Target, a cell wall hydrolase from Pyruvatibacter mobilis (possibly one domain of it): MPTPIRHLPPPDVAGPPGHDDILFMTCVVVSLAGNGPEDSYVALAQMIRNRRDHALAHVSKGNPAHPLFGDGSWQLSCPPGHAVGVPSQLTRAHFRAMASICRVFAGEEKDLVDGATACHLHSETPSWSAQMIPTALIGDHFFCREQGSSI

Starting binder, a nanobody of 122 residues: EVQLQASGGGLVQAGGSLRLSCAASGSGVRAFYMAWYRQSPGKERELVAKSWSEFIFYADSVKGRFTISNDAAKNTVDLQMNSLKPEDTAVYYCNALASGSSDSPGVYRSVWGQGTQVTVSS

Folding the sequences together gives this model.
């Protein structure tokens, strides 16, 4: 009989996404940016990571899930309302987005979004964007953070 | 690299007017979005007005009194402030999402100018 596994330490709250999380984020990022420039995929992944960092900080203070960014799971830190079913066959855009996402989590990409936790098309004016500070325009998206936000 | 220069602040009586101006400069500079923010002591910086493409947005506190205008060819944005009130007293900062010659194509990053003081006496 193999030696029983010792009790594992608590999970690292800053731990990286698993393979299912990467695939889910890939589908969300393609839904948002289509066959866009790679910097759009990088920016969206960095925004999702920022949202998750805020969710983890919120939960670590004893709160339940963050009202906007979820419970620290990668999937709930993605922007809501996008069709996120995994297609039976991935497209070239999915592979390009997945490669960009992997580079972000490998630490190979410069920060493009300066702490942004939201984005919207620059052709739109969502009511919520009035209260946020834009940090970048990349592809067709403004990236924004809340005024005074920190983790 | 890209720099913003703001000017036009000063001391004015309540009910008076001021015009702020902000210019983006730098090698190959293009500004997509330009805006004015203000900050009173002890408060967070707040949006006053922003403009990009055909869009203009004003904070509720300044609608009908302030007018933002831009000149994309000169990379400038102005803020005409009329009917000034003591509560408009603040340091005013211009902000842009701008790209210069050293930036990747299609990437515009936030740049802030030095503030200019506006003081409205009662």
């Amino acid at each position: 009989m193999p030696t029983p596994i010792r009790h594992l330490p608590p999970p690292d709250v800053a731990g990286p996404p698993g393979h299912d999380d990467i695939l889910f984020m890939t589908c969300v990022v393609v839904s948002l940016a289509g066959n866009g420039p790679e910097d759009s995929y990088v920016a969206l992944a960095q925004m999702i990571r920022n949202r998750r960092d805020h969710a983890l900080a919120h939960v670590s203070k004893g709160n339940p899930a963050h009202p906007l960014f979820g419970d620290g799971s990668w999937q709930l830190s993605c922007p809501p309302g996008h069709a996120v079913g995994v297609p039976s066959q991935l497209t070239r855009a999915h592979f390009r987005a997945m490669a960009s996402i992997c580079r972000v989590f490998a630490g190979e990409e410069k920060d493009l979004v300066d702490g942004a936790t939201a984005c919207h098309l620059h052709s739109e004016t969502p009511s919520w964007s009035a209260q946020m500070i834009p940090t970048a325009l990349i592809g067709d998206h403004f990236f924004c953070r809340e005024q005074g936000s920190s983790i | 690299e890209v720099q913003l220069q703001a000017s036009g602040g000063g001391l004015v009586q309540a009910g008076g007017s001021l015009r702020l101006s902000c210019a983006a400069s730098g090698s190959g500079v293009r500004a997509f979005y330009m805006a004015w923010y203000r900050q009173s002591p002890g408060k967070e910086r707040e949006l006053v007005a922003k403009s990009w493409s055909e869009f203009i947005f004003y904070a509720d506190s300044v609608k009908g009194r302030f007018t933002i205008s831009n000149d994309a060819a000169k990379n400038t944005v102005d803020l005409q402030m009329n009917s000034l009130k003591p509560e408009d007293t603040a340091v005013y900062y211009c902000n842009a999402l701008a790209s210069g010659s050293s930036d990747s194509p299609g990437v515009y990053r936030s740049v802030w100018g030095q503030g200019t003081q506006v003081t409205v006496s009662s």

The site centred on the target's strand residues Ile133 to Ile138 and Phe142, flanked by the His122 to Thr125 loop and by Asp39, Ser129 and Ala130 in helices. The binder's CDR3 paired with the strand through backbone hydrogen bonds, CDR1 lay against the adjoining hydrophobic surface, and CDR2 reached the loop. Numbering is sequential along each chain, with no antibody scheme.

Nothing was measured in the laboratory: structures and outcomes alike came from computational prediction. Each trial was compared with the baseline, the best design up to that point.

## Trial 1: F32I

The CDR1 substitution F32I was predicted to weaken binding. The binder's Phe32 had rested against the target's His122, Leu137 and Phe142, whereas isoleucine reached only Leu137. A new contact between binder Tyr37 and target Ile133 did not compensate. A broad ring probably bridges this patch better than a short, branched chain.

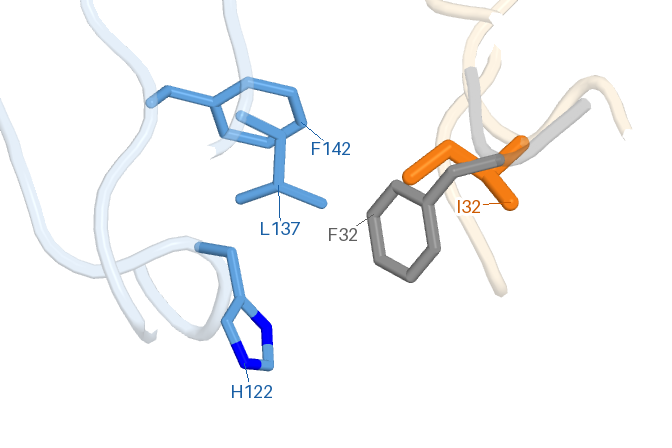
F32I beside target His122, Leu137 and Phe142, with the old side chain in gray, the new one in orange and target residues in blue. Dashes in these pictures mark polar contacts in a single prediction; the description keeps to bonds found in a majority of the models.

## Trial 2: L97Q

L97Q, in CDR3, was expected to hurt badly. Leucine had sat among the target's Pro134, Thr135, Ala136, Leu137 and Phe142, and with glutamine the binder could not be placed reliably. Burying a polar amide in such nonpolar surroundings was probably costly.

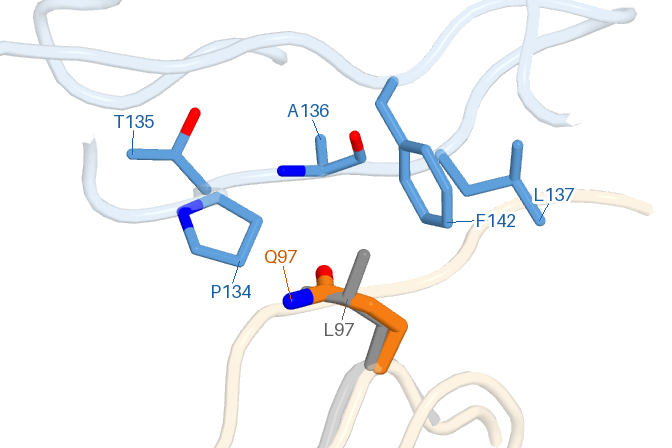
L97Q laid onto the earlier design's pose, with target Pro134 to Leu137 and Phe142.

## Trial 3: F57W

With F57W, in CDR2, predicted binding was essentially unchanged. Tryptophan kept phenylalanine's contact with target Ala130 and added one with Thr125. There appeared to be room for a larger ring but no reward for it, and the starting design remained the baseline.

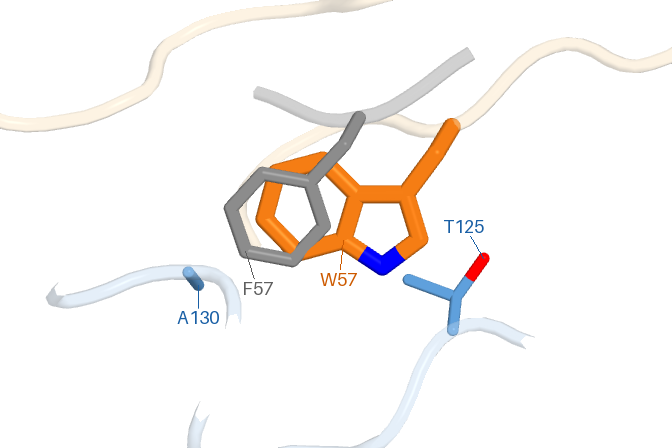
F57W with target Thr125 and Ala130.

## Trial 4: F55I

F55I, also in CDR2, was expected neither to help nor to hurt, and was not kept. Phenylalanine had touched the target's Ser123 and Thr125, while isoleucine touched Ser123 alone, suggesting that the ring's extra reach mattered little.

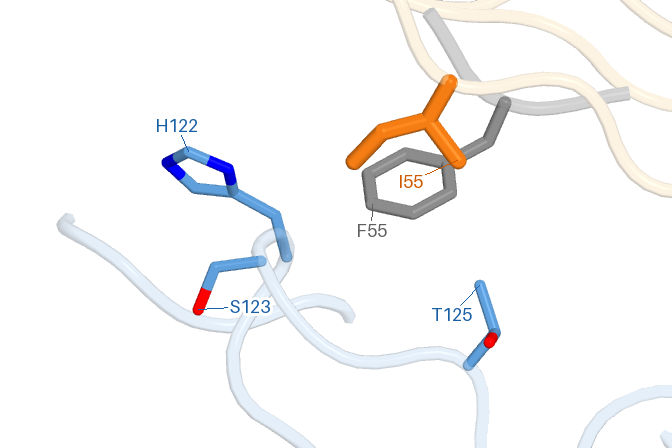
F55I with target His122, Ser123 and Thr125.

## Trial 5: A31V and G106S

Together, A31V in CDR1 and G106S in CDR3 were predicted to strengthen binding, and both entered the baseline. Binder position 31 made no lasting contact before or after. Gly106 had only grazed target Leu137 to Gly139, but serine lay against Pro37, hydrogen-bonded to Asp39 and formed a backbone hydrogen bond with Gly139. The binder's Ser104 also gained a hydrogen bond to Asp39. Small hydroxyl groups suit a carboxylate partner, making G106S the likelier contributor, although neither substitution was tested alone.

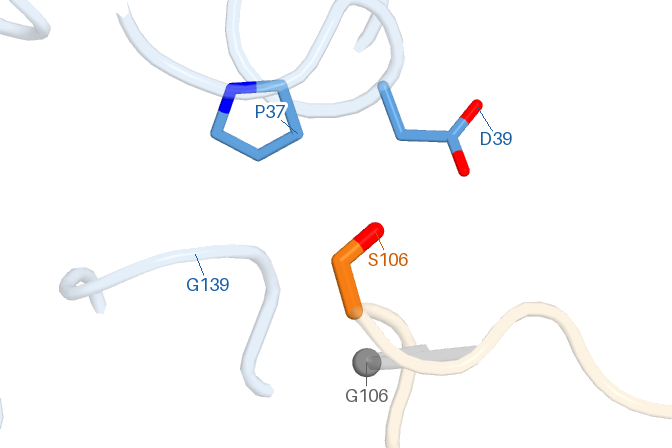
G106S with target Pro37, Asp39 and Gly139.

## Trial 6: E54R

The CDR2 substitution E54R was expected to help greatly and was carried forward. Neither residue made a stable contact with the target, so the contacts did not explain the gain. Reversing the charge may have suited acidic target residues such as Glu124 at longer range, but this is conjecture.

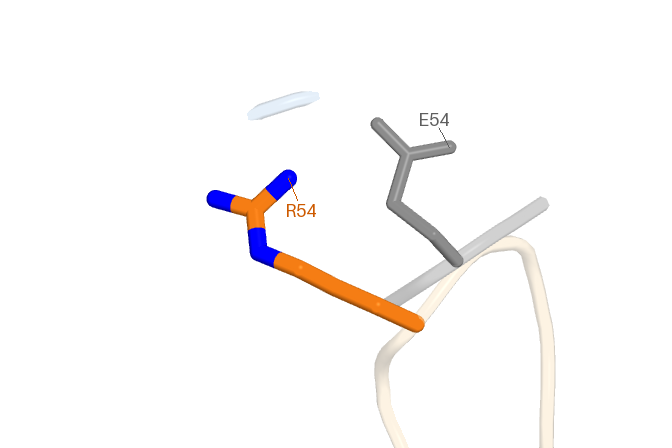
E54R, with no target residue close enough to be drawn.

## Trial 7: S106M

Much weaker binding was predicted for S106M. Methionine preserved the backbone hydrogen bond to target Gly139 and leaned on that residue, but lost serine's contact with Pro37. The long side chain probably fitted poorly where a compact one had tucked in.

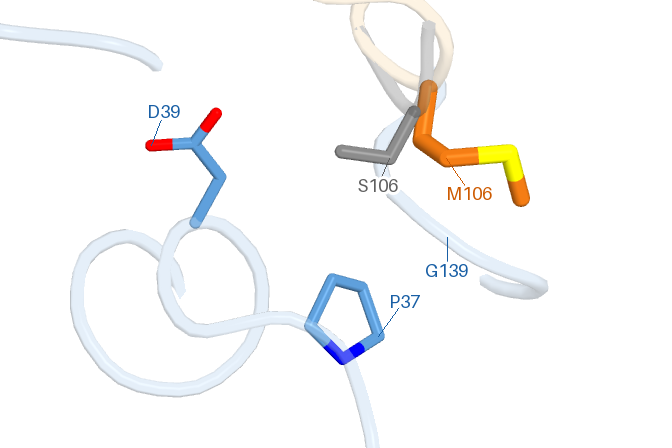
S106M with target Pro37, Asp39 and Gly139.

## Trial 8: S104Y

S104Y, in CDR3, was expected to hurt severely. Serine had hydrogen-bonded to target Asp39, which tyrosine merely brushed. Tyrosine also carries a hydroxyl, but holds it much farther from the backbone, probably out of position for this bond.

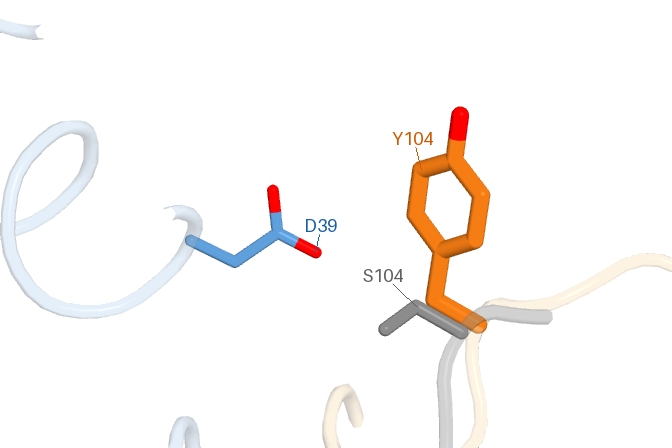
S104Y with target Asp39.

## Trial 9: S110L

S110L, in CDR3, was predicted to strengthen binding and joined the baseline. Like serine, leucine lay against target Thr135 and kept the backbone hydrogen bond to it. The binder's Leu97 also regained a contact with Thr135 seen in the starting design. The larger nonpolar side chain may have covered the strand more fully without disturbing the pairing.

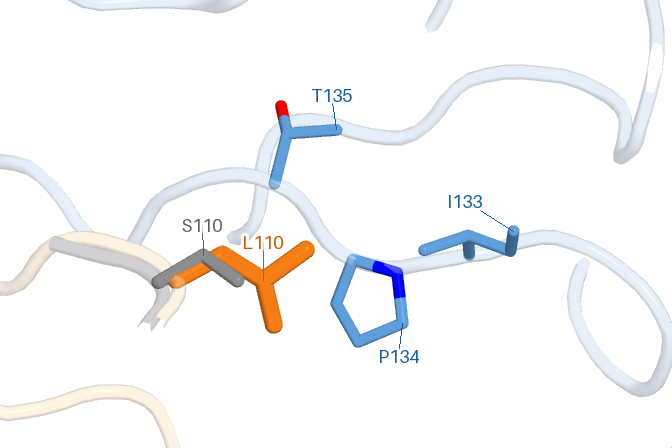
S110L with target Ile133, Pro134 and Thr135.

## Trial 10: F55M and L110V

Combining F55M with L110V was predicted to weaken binding sharply. Binder Phe55 had touched the target's Ser123 and Thr125, and Leu110 had paired with Thr135, but the variant had no dependable binding geometry. The earlier tolerance of isoleucine at 55 hinted that valine was the problem, though methionine could have behaved differently.

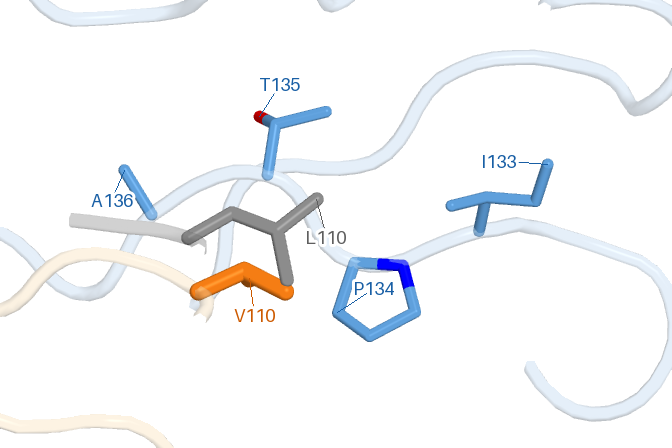
L110V with target Ile133 to Ala136.

## Trial 11: Y33V

Y33V, in CDR1, was expected to hurt considerably. Tyrosine had contacted the target's Pro134 and Phe142, while valine retained only Phe142. A contact gained between binder Phe57 and target Ala130 did not make up for this. Aromatic rings stack well on proline, and valine was probably too short to span both residues.

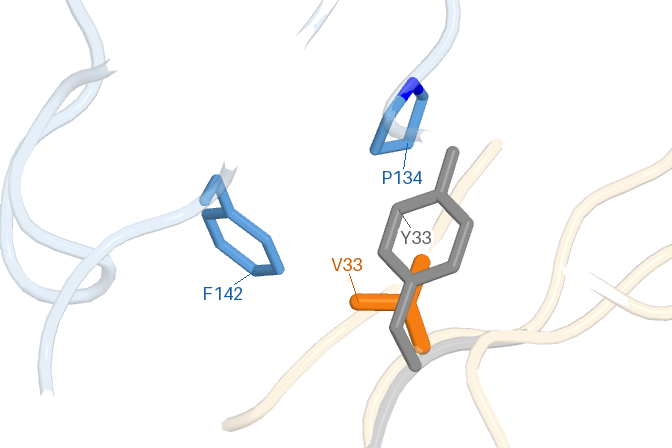
Y33V with target Pro134 and Phe142.

## Trial 12: Y33T

For Y33T, the prediction was a large loss of binding strength. Threonine lost target Pro134 and scarcely reached Phe142, and binder Phe57 lost its contact with Thr125. A hydroxyl on a short side chain was apparently no replacement for tyrosine's ring.

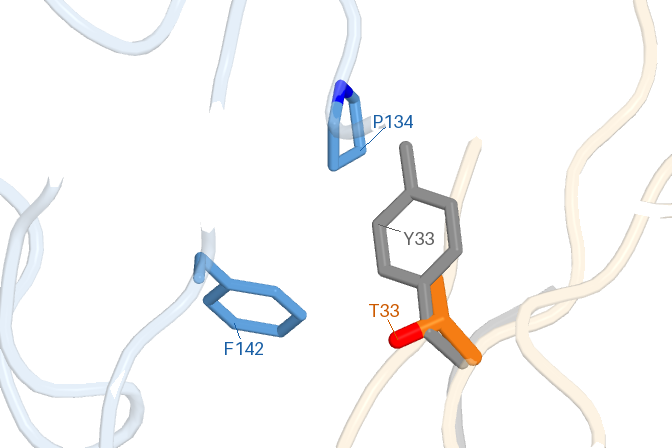
Y33T with target Pro134 and Phe142.

## Trial 13: L97F and S106R

L97F paired with S106R was expected to hurt badly. In the baseline, Leu97 had nestled against target Pro134 to Ala136 and Phe142, and Ser106 against Pro37 and Gly139; the variant's placement was uncertain. Either larger side chain could have crowded its site, and methionine at 106 had already fared poorly.

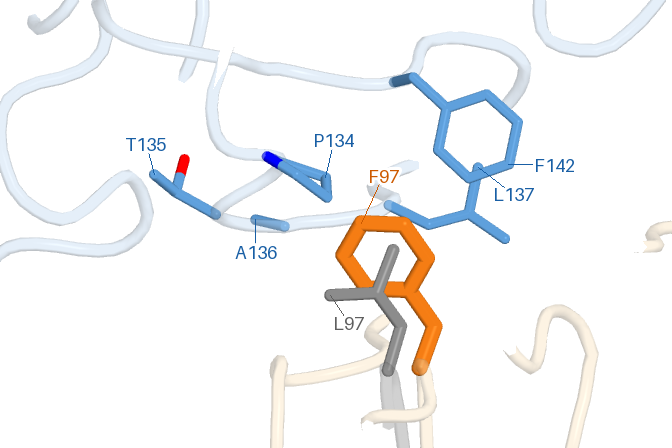
L97F with target Pro134 to Leu137 and Phe142.

## Trial 14: L97F and L110F

L97F together with L110F was predicted to weaken binding greatly. Both leucines had touched target Thr135, and with two rings in their place no trustworthy complex emerged. Overcrowding along the strand was plausible, but L97F was never tested alone and could not be singled out.

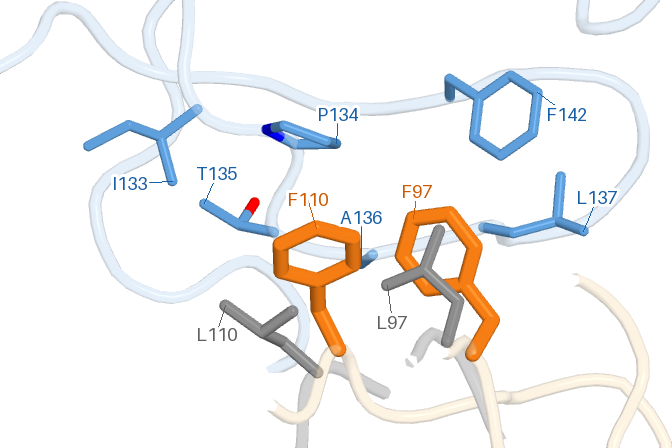
L97F and L110F with target Ile133 to Leu137 and Phe142.

## Trial 15: F32V and S104A

Predicted binding fell steeply with F32V and S104A. Valine kept target Leu137 but lost His122 and Phe142, as isoleucine had, and alanine lacked the hydroxyl that bonded to Asp39. Elsewhere, binder Ser106 lost target Pro37, and binder Phe57 shifted from Thr125 to Ala130. Both substitutions probably contributed, given the earlier single changes at these positions.

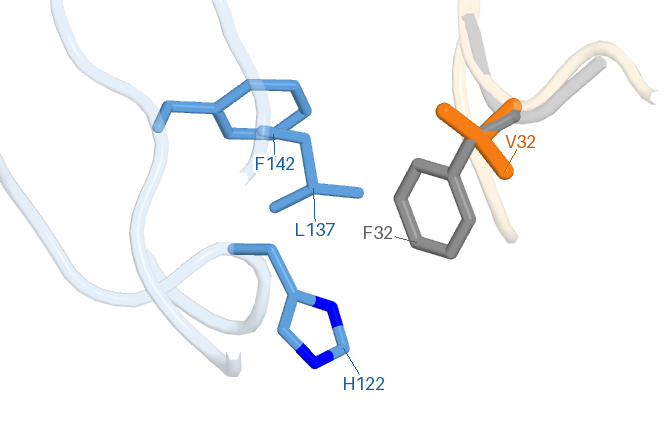
F32V with target His122, Leu137 and Phe142.

## Trial 16: F57W and Y108S

The combination of F57W and Y108S was expected to hurt substantially. Binder Phe57 had touched target Thr125, and Tyr108 had both rested on Leu137 and paired with its backbone; the variant could not be positioned with confidence. Since F57W had been neutral on an earlier baseline, losing the tyrosine ring was the more probable cause.

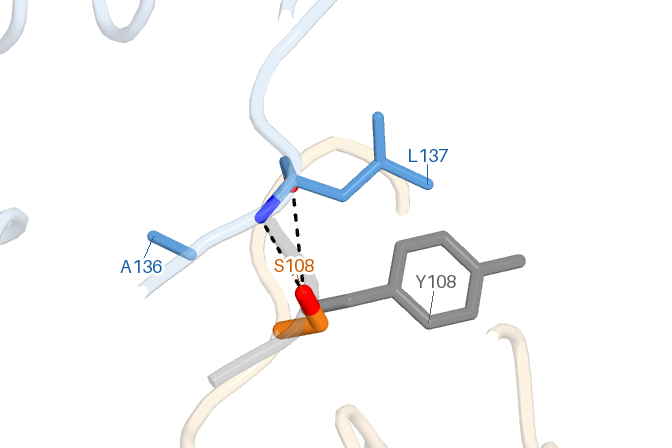
Y108S with target Ala136 and Leu137.

## Trial 17: Y33W

Y33W was predicted to weaken binding drastically. Tyrosine's contacts with target Pro134 and Phe142 gave way to an unresolved binding mode. As both smaller residues and a larger ring had fared poorly, this position seemed to depend on a close match of size and shape.

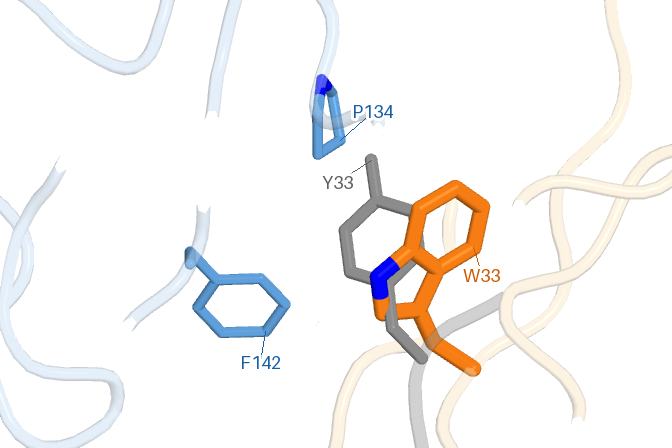
Y33W with target Pro134 and Phe142.

## The resulting design

The best design, reached in trial 9, carried A31V, E54R, G106S and S110L. Its interface was modelled with confidence, and it was predicted to bind far more strongly than the starting design.

Final binder: EVQLQASGGGLVQAGGSLRLSCAASGSGVRVFYMAWYRQSPGKERELVAKSWSRFIFYADSVKGRFTISNDAAKNTVDLQMNSLKPEDTAVYYCNALASGSSDSPSVYRLVWGQGTQVTVSS

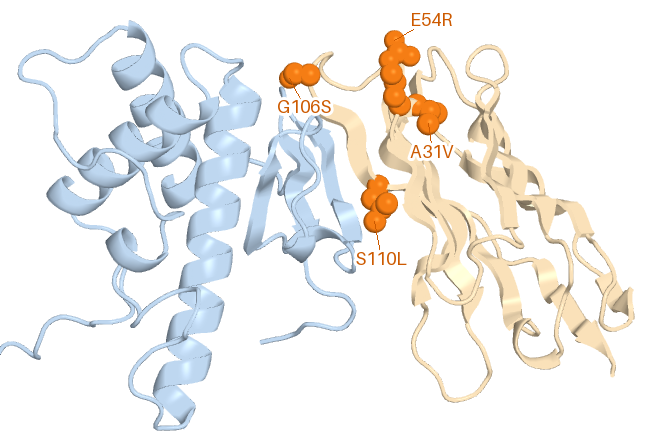
The whole final complex, with the target in pale blue, the binder in pale orange and side chains that differ from the start as orange spheres.

The predictions favored a closely fitted hydrophobic centre: the binder's Phe32, Tyr33 and Leu97 gathered around target Phe142, reaching His122 and Leu137 on one side and Pro134 on the other. Binder Trp52 also touched Phe142 but was never varied. Along the target strand, they favored backbone pairing from binder positions 106, 108 and 110, with leucine at 110 and probably an aromatic ring at 108. Small hydroxyl-bearing residues suited binder positions 104 and 106, near target Asp39 and Pro37. Arginine was preferred to glutamate at 54 despite making no steady contact, while 55 and 57 tolerated isoleucine and tryptophan respectively.

The predictions argued against shrinking the rings at binder positions 32 and 33, enlarging 33, making 97 polar, or adding bulk at 104 and 106. Phenylalanine at 97 or 110 and valine at 110 were also suspect, although they were tried only in combination.